# Side-chain substitutions in a minibinder against a mycobacterial GAF domain-containing protein

The chosen site on this GAF domain-containing protein from Mycobacteriales mixes hydrophobic side chains with charged and polar ones along a largely helical surface. A binder had to cover the former while accommodating the latter. All structures and binding effects described here were computed and await experimental testing.

Target sequence: MQLHTVLADLARTAHAKAPDGPEAVLTEITANAVDVIEGIAFAGITLTRGENVLDTMAPTHQVAEQFDQLQQETGQGPCLDAAWKHRTVRVDDLLSENRWPKLVEAAREHSPVRSSVSYELFTHAEGMGALNLYSDRAHAITDEAVEAGYALAAHAALIFDAALRQQQFESALASRDIIGQAKGMIMERFSIDATQAFKLLTKLSQESNVRVAEIARQIISNRSEGDQEAG

Starting binder sequence: MSEEERREEEIKELAIDALVRARILRILLRNPPTPRIERLFEKYVREFRELIPLLPSPSAREERERLLRMFEEILRAR

This is the structural model for those sequences.
Amino acid sequence: MQLHTVLADLARTAHAKAPDGPEAVLTEITANAVDVIEGIAFAGITLTRGENVLDTMAPTHQVAEQFDQLQQETGQGPCLDAAWKHRTVRVDDLLSENRWPKLVEAAREHSPVRSSVSYELFTHAEGMGALNLYSDRAHAITDEAVEAGYALAAHAALIFDAALRQQQFESALASRDIIGQAKGMIMERFSIDATQAFKLLTKLSQESNVRVAEIARQIISNRSEGDQEAG
Amino acid sequence: MSEEERREEEIKELAIDALVRARILRILLRNPPTPRIERLFEKYVREFRELIPLLPSPSAREERERLLRMFEEILRAR
Repeated sequence: MQLHTVLADLARTAHAKAPDGPEAVLTEITANAVDVIEGIAFAGITLTRGENVLDTMAPTHQVAEQFDQLQQETGQGPCLDAAWKHRTVRVDDLLSENRWPKLVEAAREHSPVRSSVSYELFTHAEGMGALNLYSDRAHAITDEAVEAGYALAAHAALIFDAALRQQQFESALASRDIIGQAKGMIMERFSIDATQAFKLLTKLSQESNVRVAEIARQIISNRSEGDQEAG
Repeated sequence: MSEEERREEEIKELAIDALVRARILRILLRNPPTPRIERLFEKYVREFRELIPLLPSPSAREERERLLRMFEEILRAR
């Protein structure tokens, strides 16, 4: 398959999906990777947010999400290395790898992934990404597939920053209400004002490396549990 | 306001801050805890214990007792 044909197909697909937003474009990019690049069974984009916090964007199959989960649990893996070490990471036979012994042990029983290639995407201060192409067969990813993946990754990188910013914006909007509820609960429980309550939440978020929205959610859930513990 | 009054108010604010953080960290420990969250919890428990005796004035007695009750609830929480 010709590299410029891959690029032309990706450009046409990305243009068709542009009105649906950048995450929709990334979804078409990973879907086309599986459809167009021989040997590739699954694809997805890993987003890292600080130490051992992984999200999956644009997965073509739950395998991509599950593999990111194994990497998060073990702290090891090719997607982490690609994102944080700023390089392409190729795995010809996962079960023979020495680089990630905890991941290999977990993947033997819990993932069909046997080969992969992971490409660094756009670098952000705290958010880093990798485009991942997977096969369920060892040695299934040829040099030609790796070359086609570079073209795909270059395209995905142009869209990735916009998709990440959109996801962060939408997450912030959804979180605003629950943060307000948690803030009010803290204000009432401890007799402090709104400025002090918000300052405490944000400082604790920074110190604990837990998102403010997650802290807020747990505060709210704890109230519901407390209400049900009577008797 | 006198310098002594300002200092006592500052200590009270720091004690309340430590208490609030300890309470929230106790909630977070109910999920699979991390060593970071455990260390922060112990830090603010210790910080509160160090600050609360520094509120000696008779006018602060009711507030001191109130904060101590809340602190003991945090230590007993599951």

The 78-residue, three-helix starting binder was the first working design, against which mutants were compared until one replaced it. Residues numbered above 78 belong to the target, and all others named belong to the binder.

## The end of helix 1 and the adjoining loop

The binder bearing I24K/I27M/L40I was predicted to engage the target far less tightly than the working design. Ile24 had packed against target Leu204 and Ile219, Ile27 against Gln218, Ile219 and Asn222, and Leu40 against Glu207 and Ser208. The mutant could not be placed reliably. Burying a lysine among hydrophobic residues may have been costly, although that substitution was not isolated.

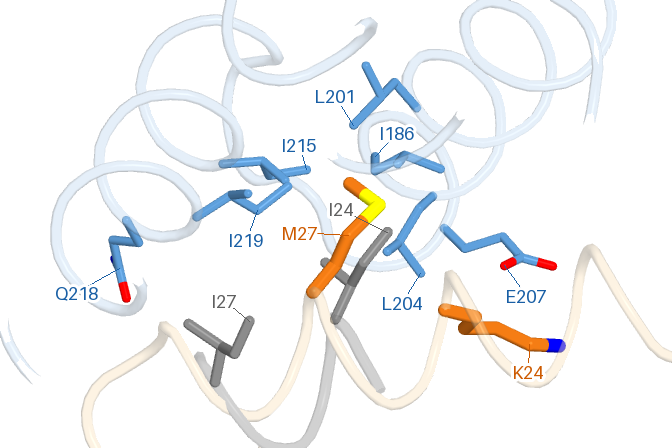
I24K and I27M overlaid on the earlier pose near Leu204, Ile215 and Ile219, with old side chains gray, new ones orange and target residues blue. Here and below, any dashes link polar atoms that lie close in one sampled model; some don't hold up in repeat predictions, and the text doesn't count them.

For N31Q, predicted affinity was lower than that of the working design. Binder loop residue Asn31 had hydrogen-bonded to target Gln218. Glutamine keeps the amide but adds a methylene, which may have misaligned it; the mutant's binding mode was uncertain.

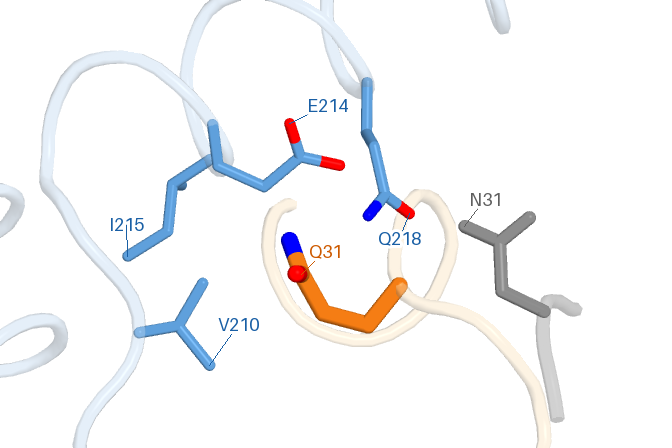
N31Q overlaid on the earlier pose near Glu214, Ile215 and Gln218.

With I27T, modelled binding suffered. Threonine retained contact with target Gln218 and Asn222 but lost Ile219. The smaller, more polar side chain apparently covered this hydrophobic spot less well, and a new contact between binder Ile24 and target Ile186 did not compensate.

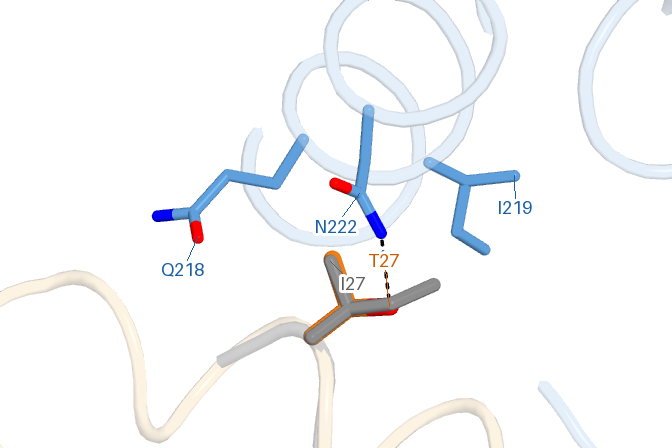
I27T with Gln218, Ile219 and Asn222.

## Contacts across the three helices

In the L40F/Y44D/M70F mutant, interaction with the target was predicted to be strongly disfavoured. Leu40 and Tyr44 on helix 2 had both contacted target Glu207, the tyrosine through a hydrogen bond, while Met70 on helix 3 lay against Arg189 and Phe190. No dependable complex emerged. Aspartate might repel Glu207, but crowding by either phenylalanine was also possible.

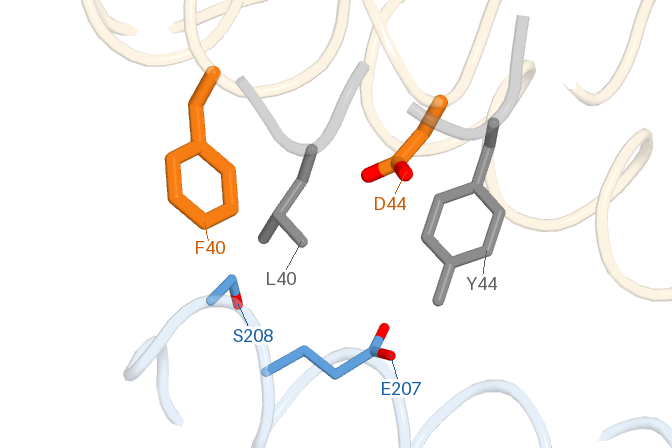
L40F and Y44D overlaid on the earlier pose beside Glu207 and Ser208.

D17A/L25G/I27L probably impaired binding severely, according to the prediction. On helix 1, Asp17 had rested on target Leu200, Leu25 on Leu204, and Ile27 on the patch around Ile219. Glycine removes a packing side chain and tends to destabilize helices, but without a credible bound structure the three effects could not be separated.

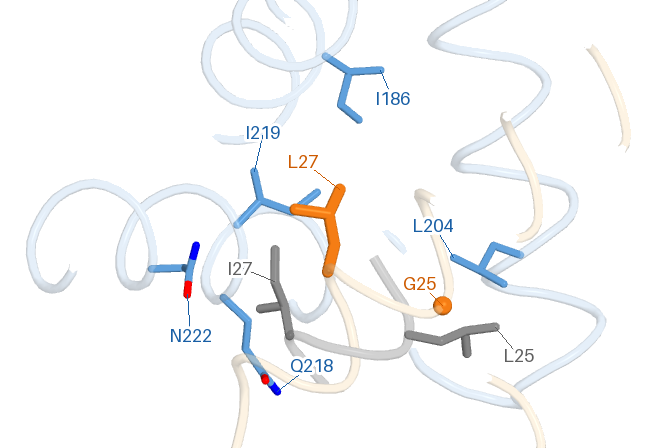
I27L and L25G overlaid on the earlier pose near Leu204, Gln218 and Ile219.

## The face opposite Leu200, Leu204 and Glu207

The binder bearing R21Y was expected to hold the target much less tightly than the working design. Arg21 on helix 1 had packed against target Leu200 and Lys203, close to the latter's like charge, and formed a salt bridge with Glu207. The mutant's placement was unresolved. A rigid ring may have fitted poorly where a flexible polar chain had lain.

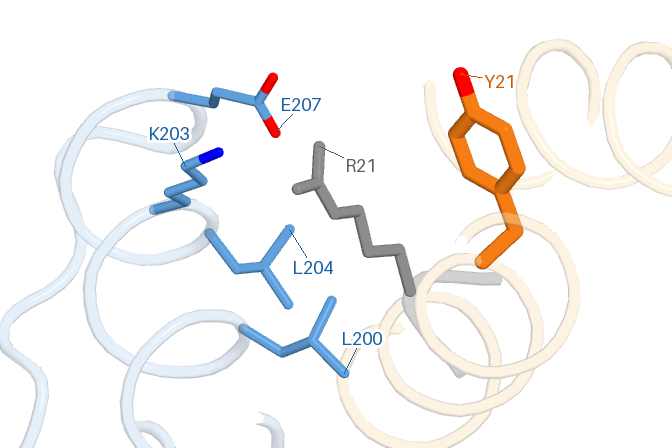
R21Y overlaid on the earlier pose among Leu200, Lys203, Leu204 and Glu207.

For R21Y/I27L/R66K, computed affinity was far lower, and no reliable pose was obtained. Besides altering the Arg21 and Ile27 contacts, this mutant replaced Arg66 on helix 3, which had only grazed target Arg189, Phe190 and Ser191. R21Y alone had caused a large predicted loss, so little could be inferred about its companions.

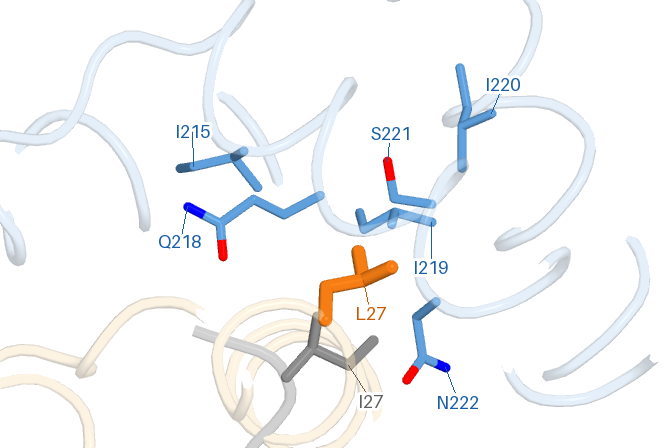
I27L overlaid on the earlier pose near Gln218, Ile219 and Asn222.

With L25M, predicted binding declined. Leu25 had packed on target Leu204, whereas the methionine's contacts could not be established. Both residues are hydrophobic, suggesting that leucine's compact, branched shape mattered.

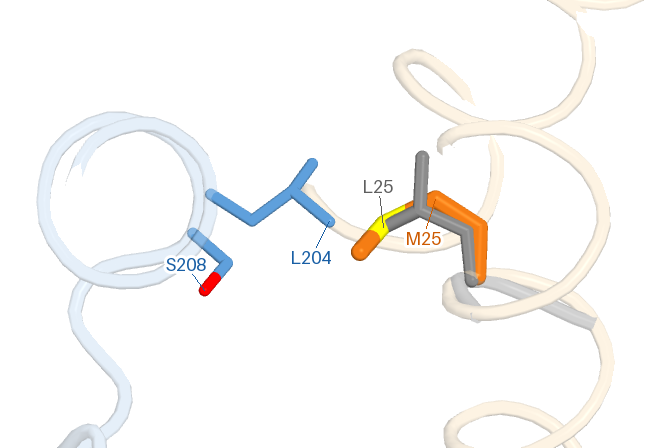
L25M with Leu204 and Ser208.

In the R36E mutant, the modelled interaction was disfavoured. Arg36 on helix 2 had hydrogen-bonded to the backbone of target Glu207 and packed on Ser208; glutamate scarcely reached either. The loss plausibly arose because a carboxylate cannot donate that bond and brings negative charge toward Glu207.

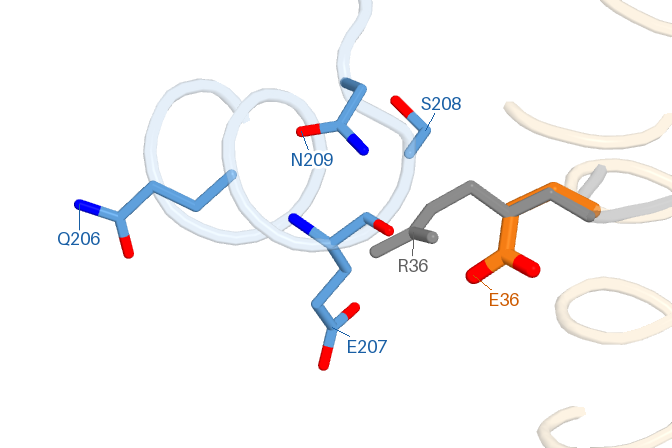
R36E beside Gln206, Glu207, Ser208 and Asn209.

D17E probably weakened binding, as judged from the model. Asp17 had lain against target Leu200, and the mutant had no well-defined pose. Charge was conserved, so the extra length may have been responsible, although the contacts did not show how.

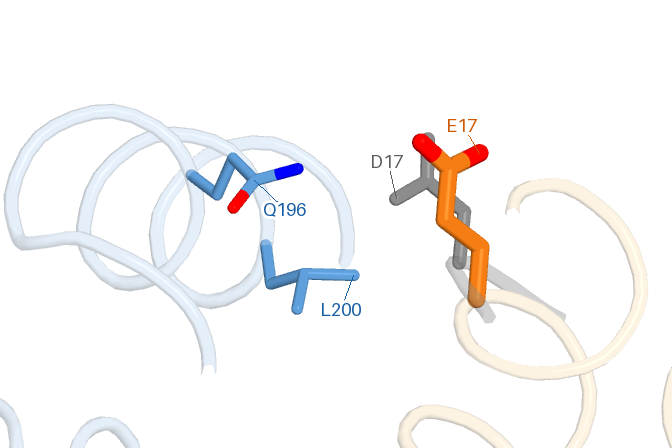
D17E with Gln196 and Leu200.

## Polar contacts of the loop and helix 2

The binder bearing N31R/L40Q/Y44W was predicted to engage the target far more weakly than the working design. The substitutions altered both hydrogen-bonding side chains, Asn31 at target Gln218 and Tyr44 at Glu207, and made Leu40 polar. The complex could not be modelled with confidence, and no single cause could be assigned.

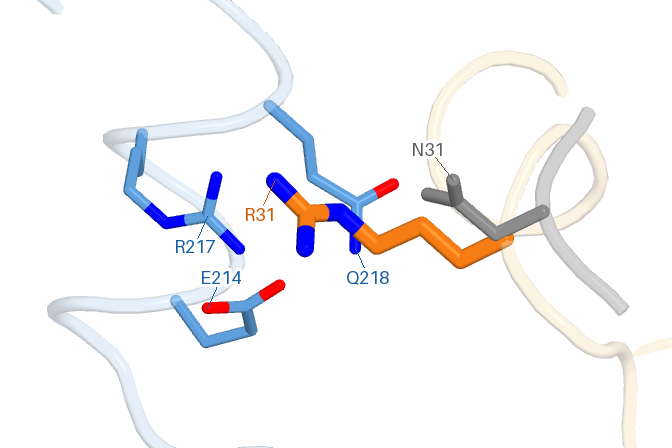
N31R overlaid on the earlier pose near Glu214, Arg217 and Gln218.

## Helix 1 from Phe190 to Leu200

For R23W, predicted affinity was far higher, and this mutant became the working design. Binder Arg23 had packed on target Phe190 but sat close to the positive charge of Arg189. Tryptophan kept the Phe190 contact and added packing against Arg189 and Ile219. The neutral indole likely relieved repulsion while covering more hydrophobic surface.

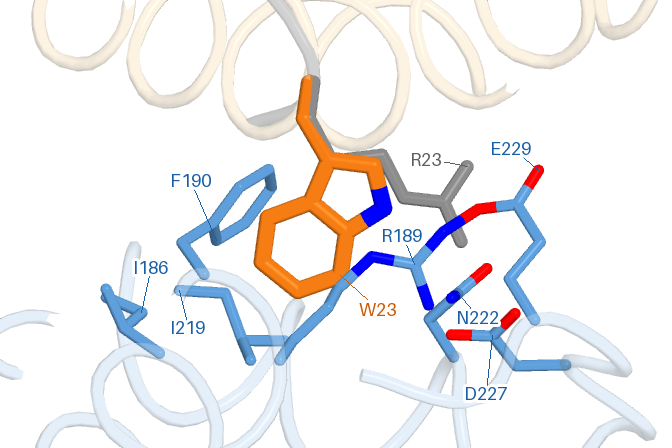
R23W with Ile186, Arg189, Phe190 and Ile219.

With E13R/D17A/R21Q, modelled binding was essentially unaffected, and the R23W design was retained. Binder position 13 only brushed target Gln196 before and after. Ala17 lost the hydrogen bond that Asp17 now made to Gln196, and most of its contact with Leu200. Gln21 still packed on Leu200 and hydrogen-bonded to its backbone, while binder Lys43 took over the salt bridge to Glu207. Binder Leu28 lost contact with Ile215. Gains and losses may have cancelled.

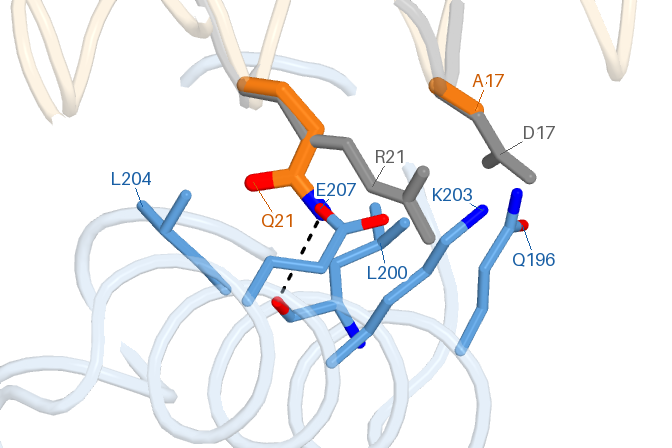
R21Q and D17A with Gln196, Leu200, Lys203 and Glu207.

In the R21Q/I37L/L75E mutant, interaction was predicted to be favoured over the working design, and all three substitutions were carried forward. Gln21 again bonded to the backbone of target Leu200, with binder Lys43 pairing with Glu207. Ile37 on helix 2 had lightly touched Ser208 and Val210, and leucine grazed only Ser208. Position 75 on helix 3 made no consistent target contact in either form. The rearranged polar contacts, this time with Asp17 intact, may have helped, but no substitution was isolated.

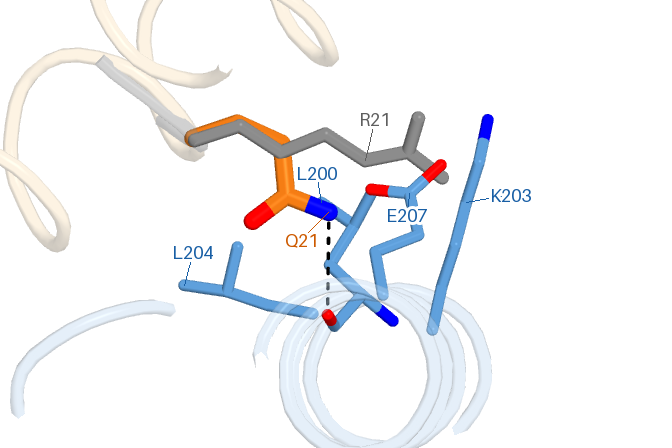
R21Q with Leu200, Lys203, Leu204 and Glu207.

L19F probably impaired binding in the model and was not kept. Phenylalanine packed on target Phe190 as leucine had, but binder Met70 lost its contacts with Arg189 and Phe190. The larger ring appeared to have displaced a useful neighbour.

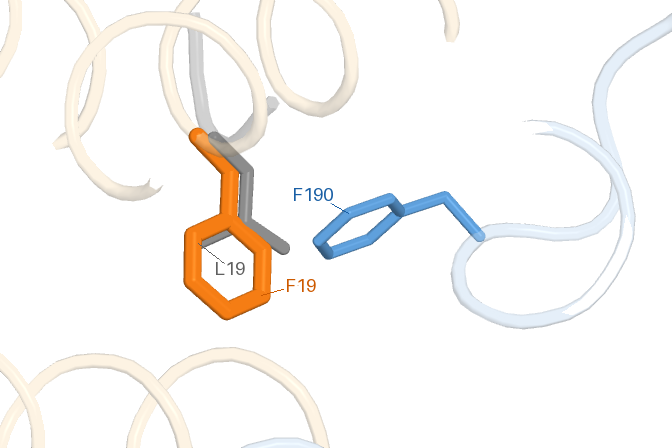
L19F with Phe190.

## The final interface

The best design carried R21Q/R23W/I37L/L75E. Its interface was modelled with confidence, and its predicted binding was far better than that of the starting binder.

Final binder sequence: MSEEERREEEIKELAIDALVQAWILRILLRNPPTPRLERLFEKYVREFRELIPLLPSPSAREERERLLRMFEEIERAR

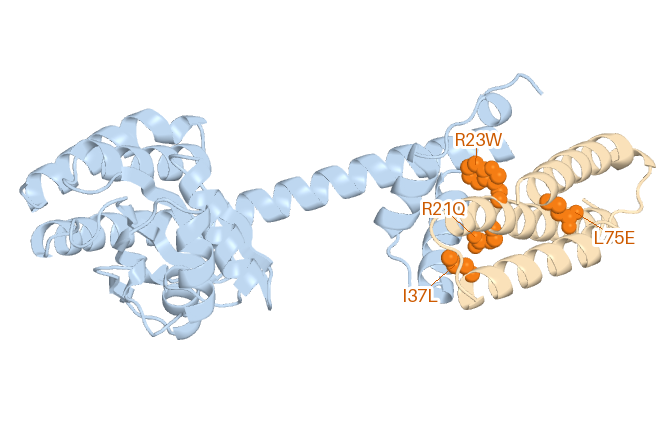
The final complex, with the target pale blue, the binder pale orange and side chains that differ from the start as orange spheres.

The predictions favoured a closely fitted hydrophobic face on binder helix 1. Trp23, the clearest individual gain, spanned target Arg189, Phe190 and Ile219, with Leu19, Val20 and Met70 completing the cover of Phe190. Branched aliphatic residues at binder positions 24, 25, 27 and 28 lay over Leu204, Ile215 and Ile219. At the polar margins, the preferred design had Asp17 bonding to Gln196, a flexible donor at position 21 beside Leu200, and Arg30 bonding to Asn222. Arg36, Lys43 and Tyr44 supplied donors and positive charge around Glu207.

The predictions argued against positive charge at binder position 23, negative charge at 36, an aromatic ring at 19 or 21, and a small polar residue at 27. Even the conservative D17E, L25M and N31Q weakened modelled binding, suggesting that side-chain length and shape had to be matched along with chemical class.